The target is a bacterial cyclopentanol dehydrogenase.

Target sequence: MGLEQDVAIAARWDEIVVEAEQRFGRLDILVNNAGVLILKPVEETTEEEWDLIFRINAKGVFLGTKAAAPALVRSGGGSIVNISSIYGIVGAPSAAAYEASKGAVRLLTKASAVDLAKYGIRVNSVHPGVIATPMTTGLLATPESTKAVLSTTILDRPGQPEEVSNVVLFLASDEASFVTGAEYVVDGGYTAQ

Starting antibody Fv, numbered sequentially along each chain: VH: QVQLVQSGAEVKKPGASVKVSCKASGYTFTYYNIHWVRQAPGQGLEWMGYIRGRDHWIKYHQNFKDRVTMTRDTSISTAYMELSRLRSDDTAVYYCARPNEETSGRAFFAYWGQGTTVTVSS VL: DIVMSQSPSSLSASVGDRVTITCKSSQSIYDYLFKKNGLAWYQQKPGKSPKLLIYWASTRASGVPDRFSGSGSGTDFTLTISSLQPEDFATYYCQQTEDGTTFGQGTKLEIK

Computed backbone of the complex, before any changes:
Amino acid sequence: MGLEQDVAIAARWDEIVVEAEQRFGRLDILVNNAGVLILKPVEETTEEEWDLIFRINAKGVFLGTKAAAPALVRSGGGSIVNISSIYGIVGAPSAAAYEASKGAVRLLTKASAVDLAKYGIRVNSVHPGVIATPMTTGLLATPESTKAVLSTTILDRPGQPEEVSNVVLFLASDEASFVTGAEYVVDGGYTAQ
Amino acid sequence: QVQLVQSGAEVKKPGASVKVSCKASGYTFTYYNIHWVRQAPGQGLEWMGYIRGRDHWIKYHQNFKDRVTMTRDTSISTAYMELSRLRSDDTAVYYCARPNEETSGRAFFAYWGQGTTVTVSS
Amino acid sequence: DIVMSQSPSSLSASVGDRVTITCKSSQSIYDYLFKKNGLAWYQQKPGKSPKLLIYWASTRASGVPDRFSGSGSGTDFTLTISSLQPEDFATYYCQQTEDGTTFGQGTKLEIK
């Protein structure tokens, strides 16, 4: 179930969780996927840009997790999947605030897994590499820019959105019953070397 | 309505194992945890652990963790508790229990099986 | 384990009496996720399974008469039966649900 909202507003999260439980009778899965990208080096990033990126990318994950946890417990437990990035693991030029925010998601995932385990809630992060999406269309516009963006990607192509969503589906499913606090890298080998 | 029906009484010798079944009806089995609680003669209630109906999510109390195995078969809506290396102080009534509908992830046991008496004697 | 200590261990009373049973936990059992205390009360008659009376410290379970009430917070909790009926003679257990679960040792309520 996908709902439009400003992920930084706690009261809106409460409304969405109520709507989901009313419509479906239970809540079993939360996917925190909202995010913004600003491509600037650290010395050129404004406080306003920093605050925007953290509000959406990090605070939004925190608020979503907090709002959904009671509903997940009412359903006997569940799964939370947080979408981070390979840039929550490794650095790259000209994305400092974005990378910091995705690094925050990475560790927030582990903390949430520890705190929510007693409720039967698993919490995992997915770290996509270069994926062919509308957001990356410009970056993949030419063979030269594609090669530059792919960098050390072993499979030497961008991934497709479904290649990421298949991992999200596994982590959300009961087949991942022993997987919590984990980082699932979906990057065609970008970070392996 | 919600019912939990347990297997019949067992008499065992020390060192043996016992497997108690708990057949659930009247609700969607995969939506709720099944807990196991025992009560020795003249004693109080002792929680042993739980299994989640939809998967293998399990929590054992530390006192039983090395001797208890909890399983379930969703095709027949049945939970099982097996206790191995039985001792005379394992003589007790063993109950399965299910949480209330308001919060199935909490251990507020609105529904109980009838109990299974296990006697361990040499 | 969080230890649950009940008092008294036994109690004699007459029909119509008001009785109070207390339960103390070795640490706070306040649930920050639900903003309630993770405490329940059960009634058990000889040869029978326990029956849930109260959960979240003060919420009566479905079908439980109004004469049963629960109160308390933090570590100190009370079950009150406002006017004892003949069917209320039983053993009563408190339970915490915040760290696994543990039960108090029980309070036996007998006819005077």

Every structure and every effect on binding described here comes from computation, not experiment.

The first candidate is heavy-chain Y31L, replacing a CDR-H1 tyrosine that rests against target Arg26. Against the starting design, which is the current lead, it is at a large disadvantage in predicted binding. Leucine cannot be placed reliably; perhaps it lacks the flat face that tyrosine offers arginine.

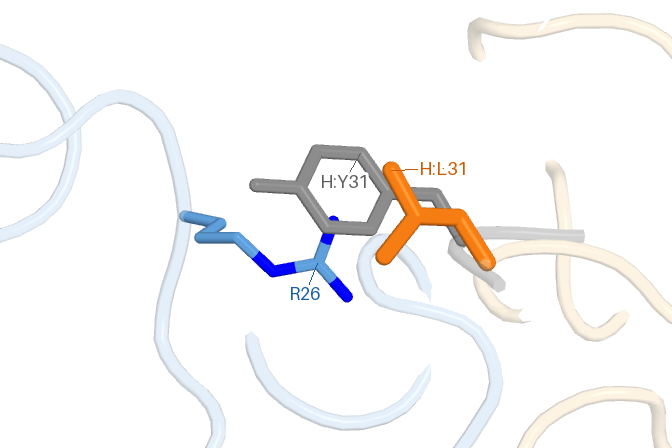
Heavy-chain Y31L beside target Arg26, with the old side chain gray, the new one orange and target residues blue. The close-ups each come from a single predicted structure, whose polar contacts are dashed; some don't hold up in repeat predictions, and the text doesn't count them.

Heavy-chain R54Y changes a CDR-H2 arginine that forms salt bridges with target Asp28 and Asp174 and hydrogen-bonds to the backbone of target Gly77. The prediction: a far worse binder. Tyrosine's position is uncertain, but losing the charge that matches those aspartates is a likely cause.

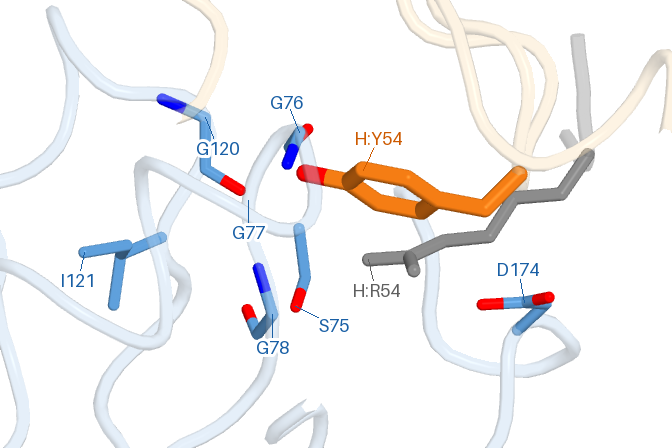
Heavy-chain R54Y, laid onto the earlier design's pose, near target Gly77 and Asp174.

In CDR-H3, heavy-chain G105D replaces a glycine whose backbone hydrogen-bonds to that of target Val73. Modelled with the target, this variant seems a much weaker binder. No dependable pose emerges; aspartate may need too much room or resist a bend that glycine allows.

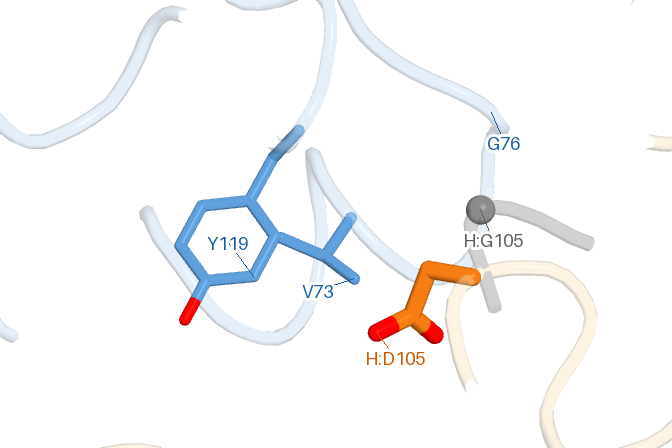
Heavy-chain G105D with target Val73, Gly76 and Tyr119.

Heavy-chain R52S alters a CDR-H2 arginine that hydrogen-bonds to the target backbone at Gly76 and Gly120. Predicted binding strongly favors the current lead. Serine's contacts are unresolved, though it is probably too short to span those glycines.

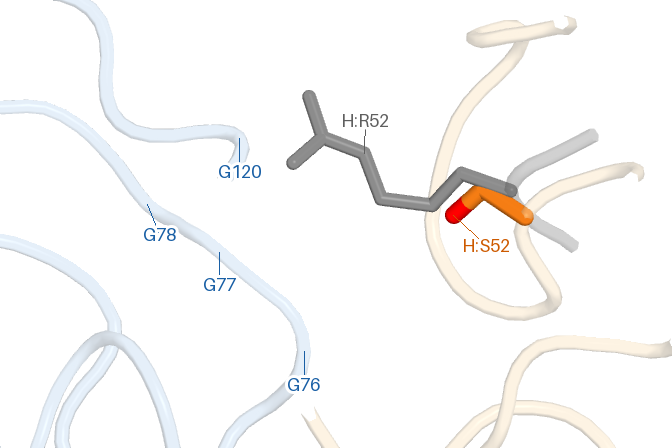
Heavy-chain R52S with target Gly76, Gly77, Gly78 and Gly120.

Heavy-chain R52Y trades the same backbone-binding arginine for an aromatic ring. The computed result: a far worse binder, without a trustworthy pose. Since neither a small nor a large replacement serves, arginine's flexible reach and hydrogen-bond donors seem to matter more than bulk.

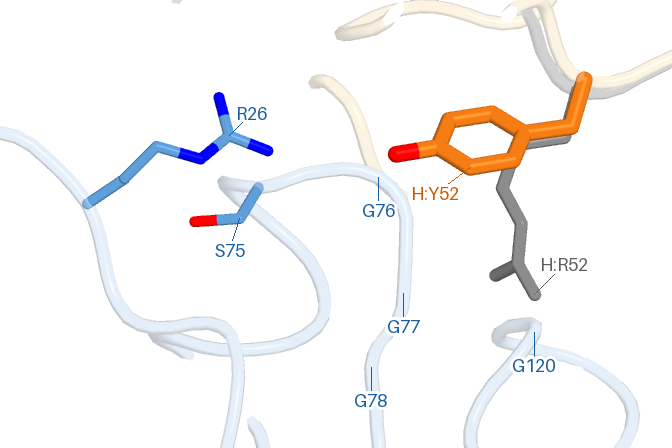
Heavy-chain R52Y, laid onto the earlier design's pose, near target Gly76 and Gly120.

Heavy-chain D55E lengthens a CDR-H2 aspartate that touches target Ser177 and the similarly charged target Asp174. In the modelled complex, the variant appears to bind more weakly. Its placement is unclear, but the extra length might bring the negative charges closer.

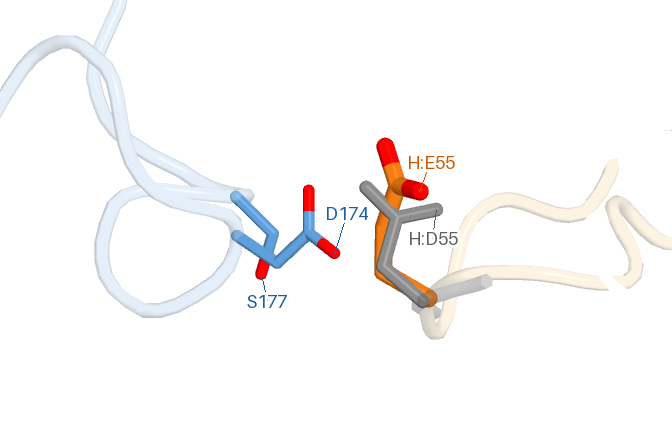
Heavy-chain D55E beside target Asp174 and Ser177.

Light-chain E98V replaces a CDR-L3 glutamate that only grazes target Lys118. The current lead has a large advantage in predicted binding. The variant has no reliable pose, and so faint a contact hardly explains the loss, although attraction to the lysine could act at a distance.

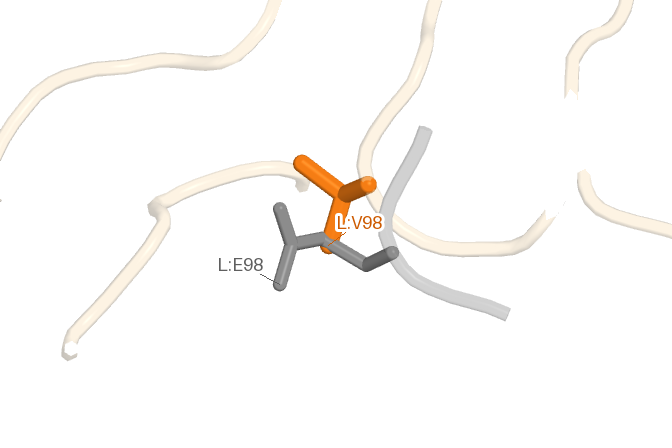
Light-chain E98V, with no target residue close enough to draw.

Heavy-chain N33Y enlarges a CDR-H1 asparagine that just brushes target Gly76. The prediction: a far better binder, which becomes the current lead. Tyrosine lies against that glycine and hydrogen-bonds to its backbone, while heavy-chain Asp55 stops pressing on target Asp174. Glycine leaves the main chain exposed, and tyrosine probably has the reach to cover it.

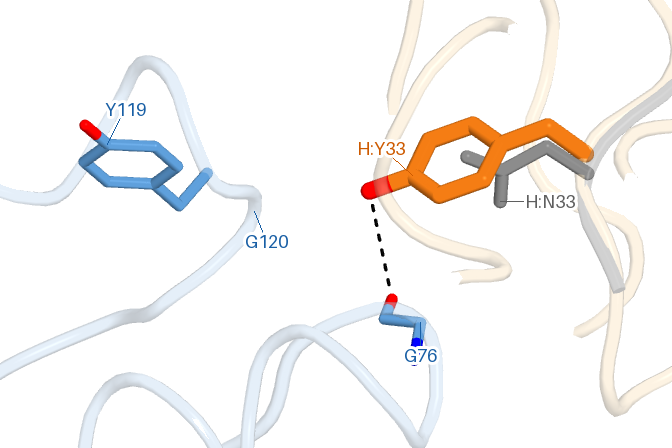
Heavy-chain N33Y with target Gly76, Tyr119 and Gly120.

Light-chain D31P changes a CDR-L1 aspartate in marginal contact with target Tyr119. Modelled with the target, it seems a weaker binder than the current lead. Proline makes no lasting contact, and heavy-chain Arg106 also loses its packing against that tyrosine. A stiffened loop may disturb its neighbors.

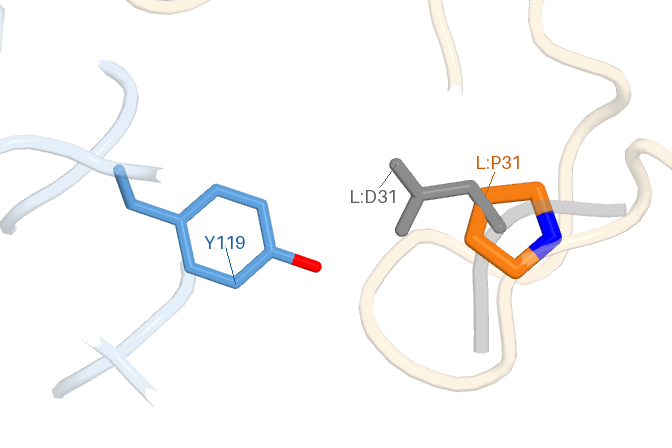
Light-chain D31P beside target Tyr119.

Heavy-chain R54N returns to the arginine paired with target Asp28 and Asp174. In computed binding, the current lead wins by a wide margin. Asparagine hydrogen-bonds to target Asp174, but the salt bridges and the bond to target Gly77 disappear. As with tyrosine, a neutral polar group apparently cannot replace a long, positive one.

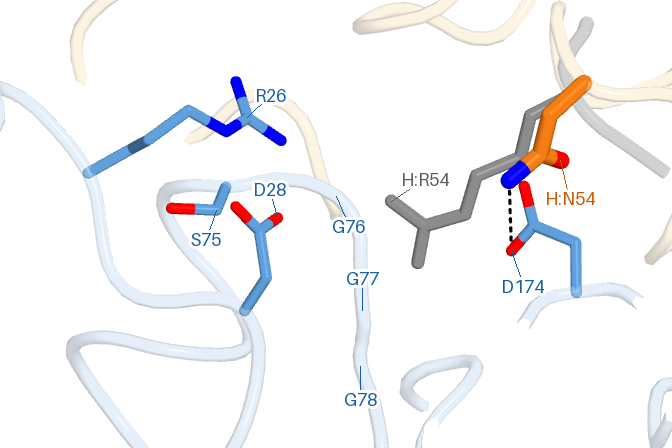
Heavy-chain R54N with target Asp28, Gly77 and Asp174.

Heavy-chain S104D replaces a CDR-H3 serine that hydrogen-bonds to the target backbone at Arg74 and Gly76. The expected result: a better binder, and the mutation is carried forward. Aspartate packs against target Arg74 and forms a salt bridge with it. Light-chain Asp31 gains packing and a hydrogen bond with target Tyr119, and light-chain Glu98 pairs with target Lys118. These gains presumably outweigh the loss of serine's bonds and of the contacts that heavy-chain Gly105 and light-chain Leu33 made with target Val73.

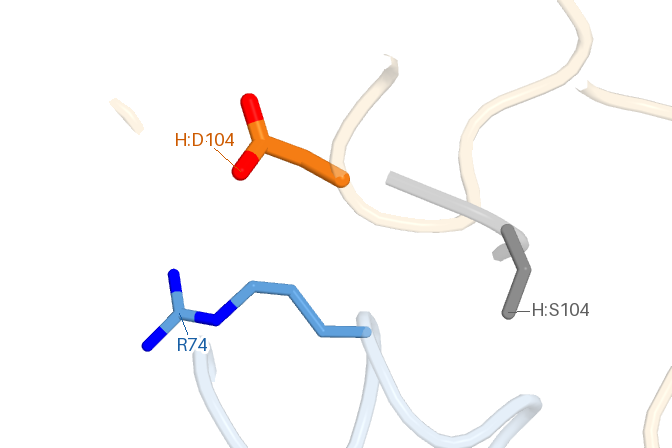
Heavy-chain S104D beside target Arg74, with the old binder laid onto the new pose.

Heavy-chain D55M removes the acid that touches target Ser177 and lies near target Asp174. As modelled, the variant appears to bind much more weakly. Methionine contacts both residues, and heavy-chain Arg52 settles against target Gly77, but heavy-chain Arg54 loses its hydrogen bond to that glycine. Taken with the glutamate result, this suggests that the short aspartate helps arrange the loop despite the nearby like charge.

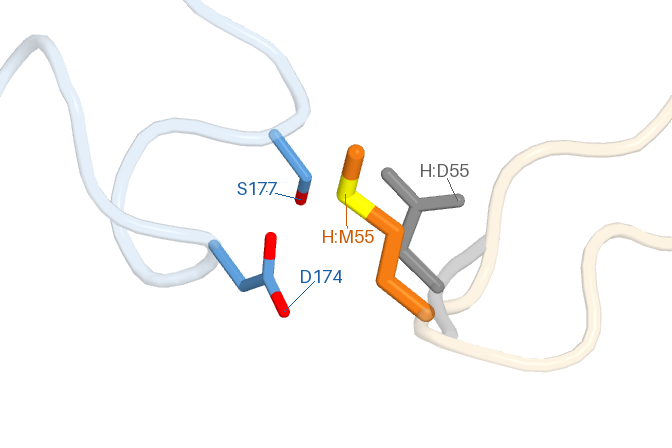
Heavy-chain D55M beside target Asp174 and Ser177.

Heavy-chain E101R reverses the charge of a CDR-H3 glutamate with no persistent target contact. The predicted binding advantage goes to the variant, now the current lead. Arginine forms a salt bridge with target Glu21 and hydrogen-bonds to target Ser75 and the target backbone at Gly25 and Arg74. It also lies against target Arg26 and Arg74, whose repulsion this network seemingly offsets.

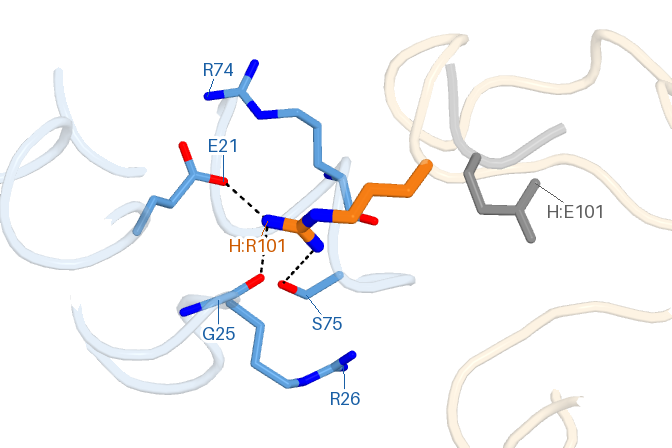
Heavy-chain E101R with target Glu21, Gly25, Arg26, Arg74 and Ser75.

Heavy-chain H56G strips the side chain from a CDR-H2 histidine that does not consistently reach the target. The prediction: essentially no change in binding, so the current lead stays. Glycine makes no stable contact either, which probably explains the tolerance. Heavy-chain Arg54 regains a salt bridge with target Asp28, and heavy-chain Asp55 touches target Asp174 again, without evident benefit.

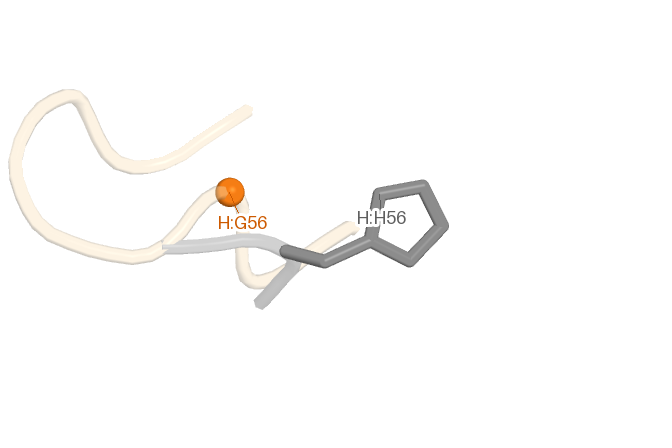
Heavy-chain H56G, with no target residue close enough to draw.

Heavy-chain Y31D puts an acid in place of the tyrosine resting on target Arg26. Modelled in the complex, it seems about equal as a binder and is not kept. Aspartate still touches the arginine and adds a salt bridge, so charge pairing may compensate for the ring in a way leucine cannot.

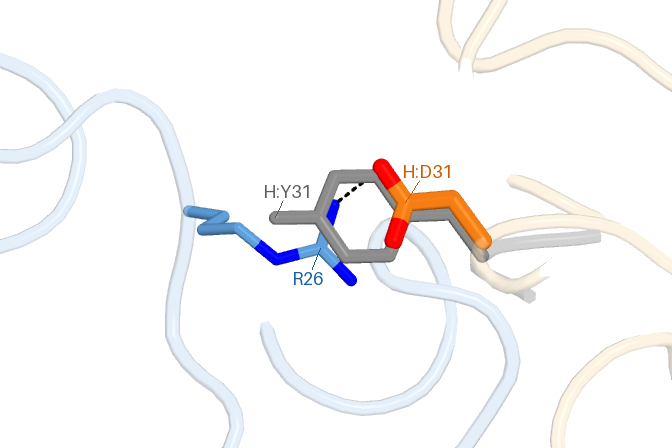
Heavy-chain Y31D beside target Arg26.

The best design overall carries heavy-chain N33Y, S104D and E101R. Its interface is confidently modelled, and it is predicted to bind far better than the start.

Its sequence: VH: QVQLVQSGAEVKKPGASVKVSCKASGYTFTYYYIHWVRQAPGQGLEWMGYIRGRDHWIKYHQNFKDRVTMTRDTSISTAYMELSRLRSDDTAVYYCARPNRETDGRAFFAYWGQGTTVTVSS VL: DIVMSQSPSSLSASVGDRVTITCKSSQSIYDYLFKKNGLAWYQQKPGKSPKLLIYWASTRASGVPDRFSGSGSGTDFTLTISSLQPEDFATYYCQQTEDGTTFGQGTKLEIK

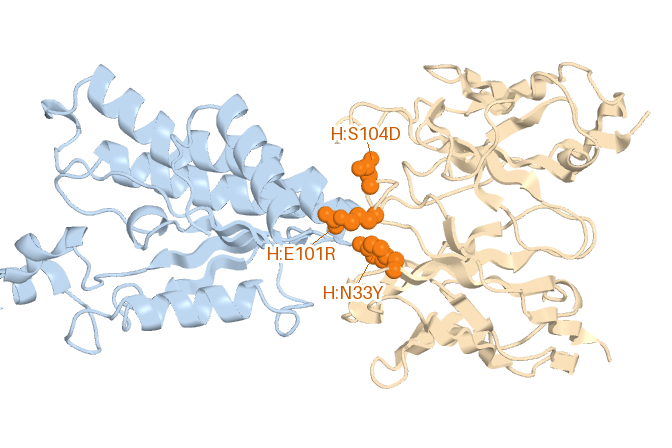
The whole final complex, with the target pale blue, the binder pale orange and side chains that differ from the start as orange spheres.

The predictions favor a binder that grips the exposed target backbone at Gly76, Gly77 and Gly120, using tyrosine at heavy-chain 33 and arginines at heavy-chain 52 and 54, the last also pairing with target Asp174. They favor complementary charges nearby: heavy-chain Arg101 for target Glu21, heavy-chain Asp104 for target Arg74, and probably light-chain Glu98 for target Lys118. Target Arg26 accepts tyrosine or aspartate at heavy-chain 31, while target Tyr119 suits light-chain Asp31. Heavy-chain Trp57 and Arg106 and light-chain Leu33 and Phe34 supply further packing, though alternatives there are untested.

The predictions disfavor replacing either of those CDR-H2 arginines, lengthening heavy-chain Asp55, or putting aspartate at heavy-chain 105. Leucine at heavy-chain 31, proline at light-chain 31 and valine at light-chain 98 are likewise expected to weaken binding.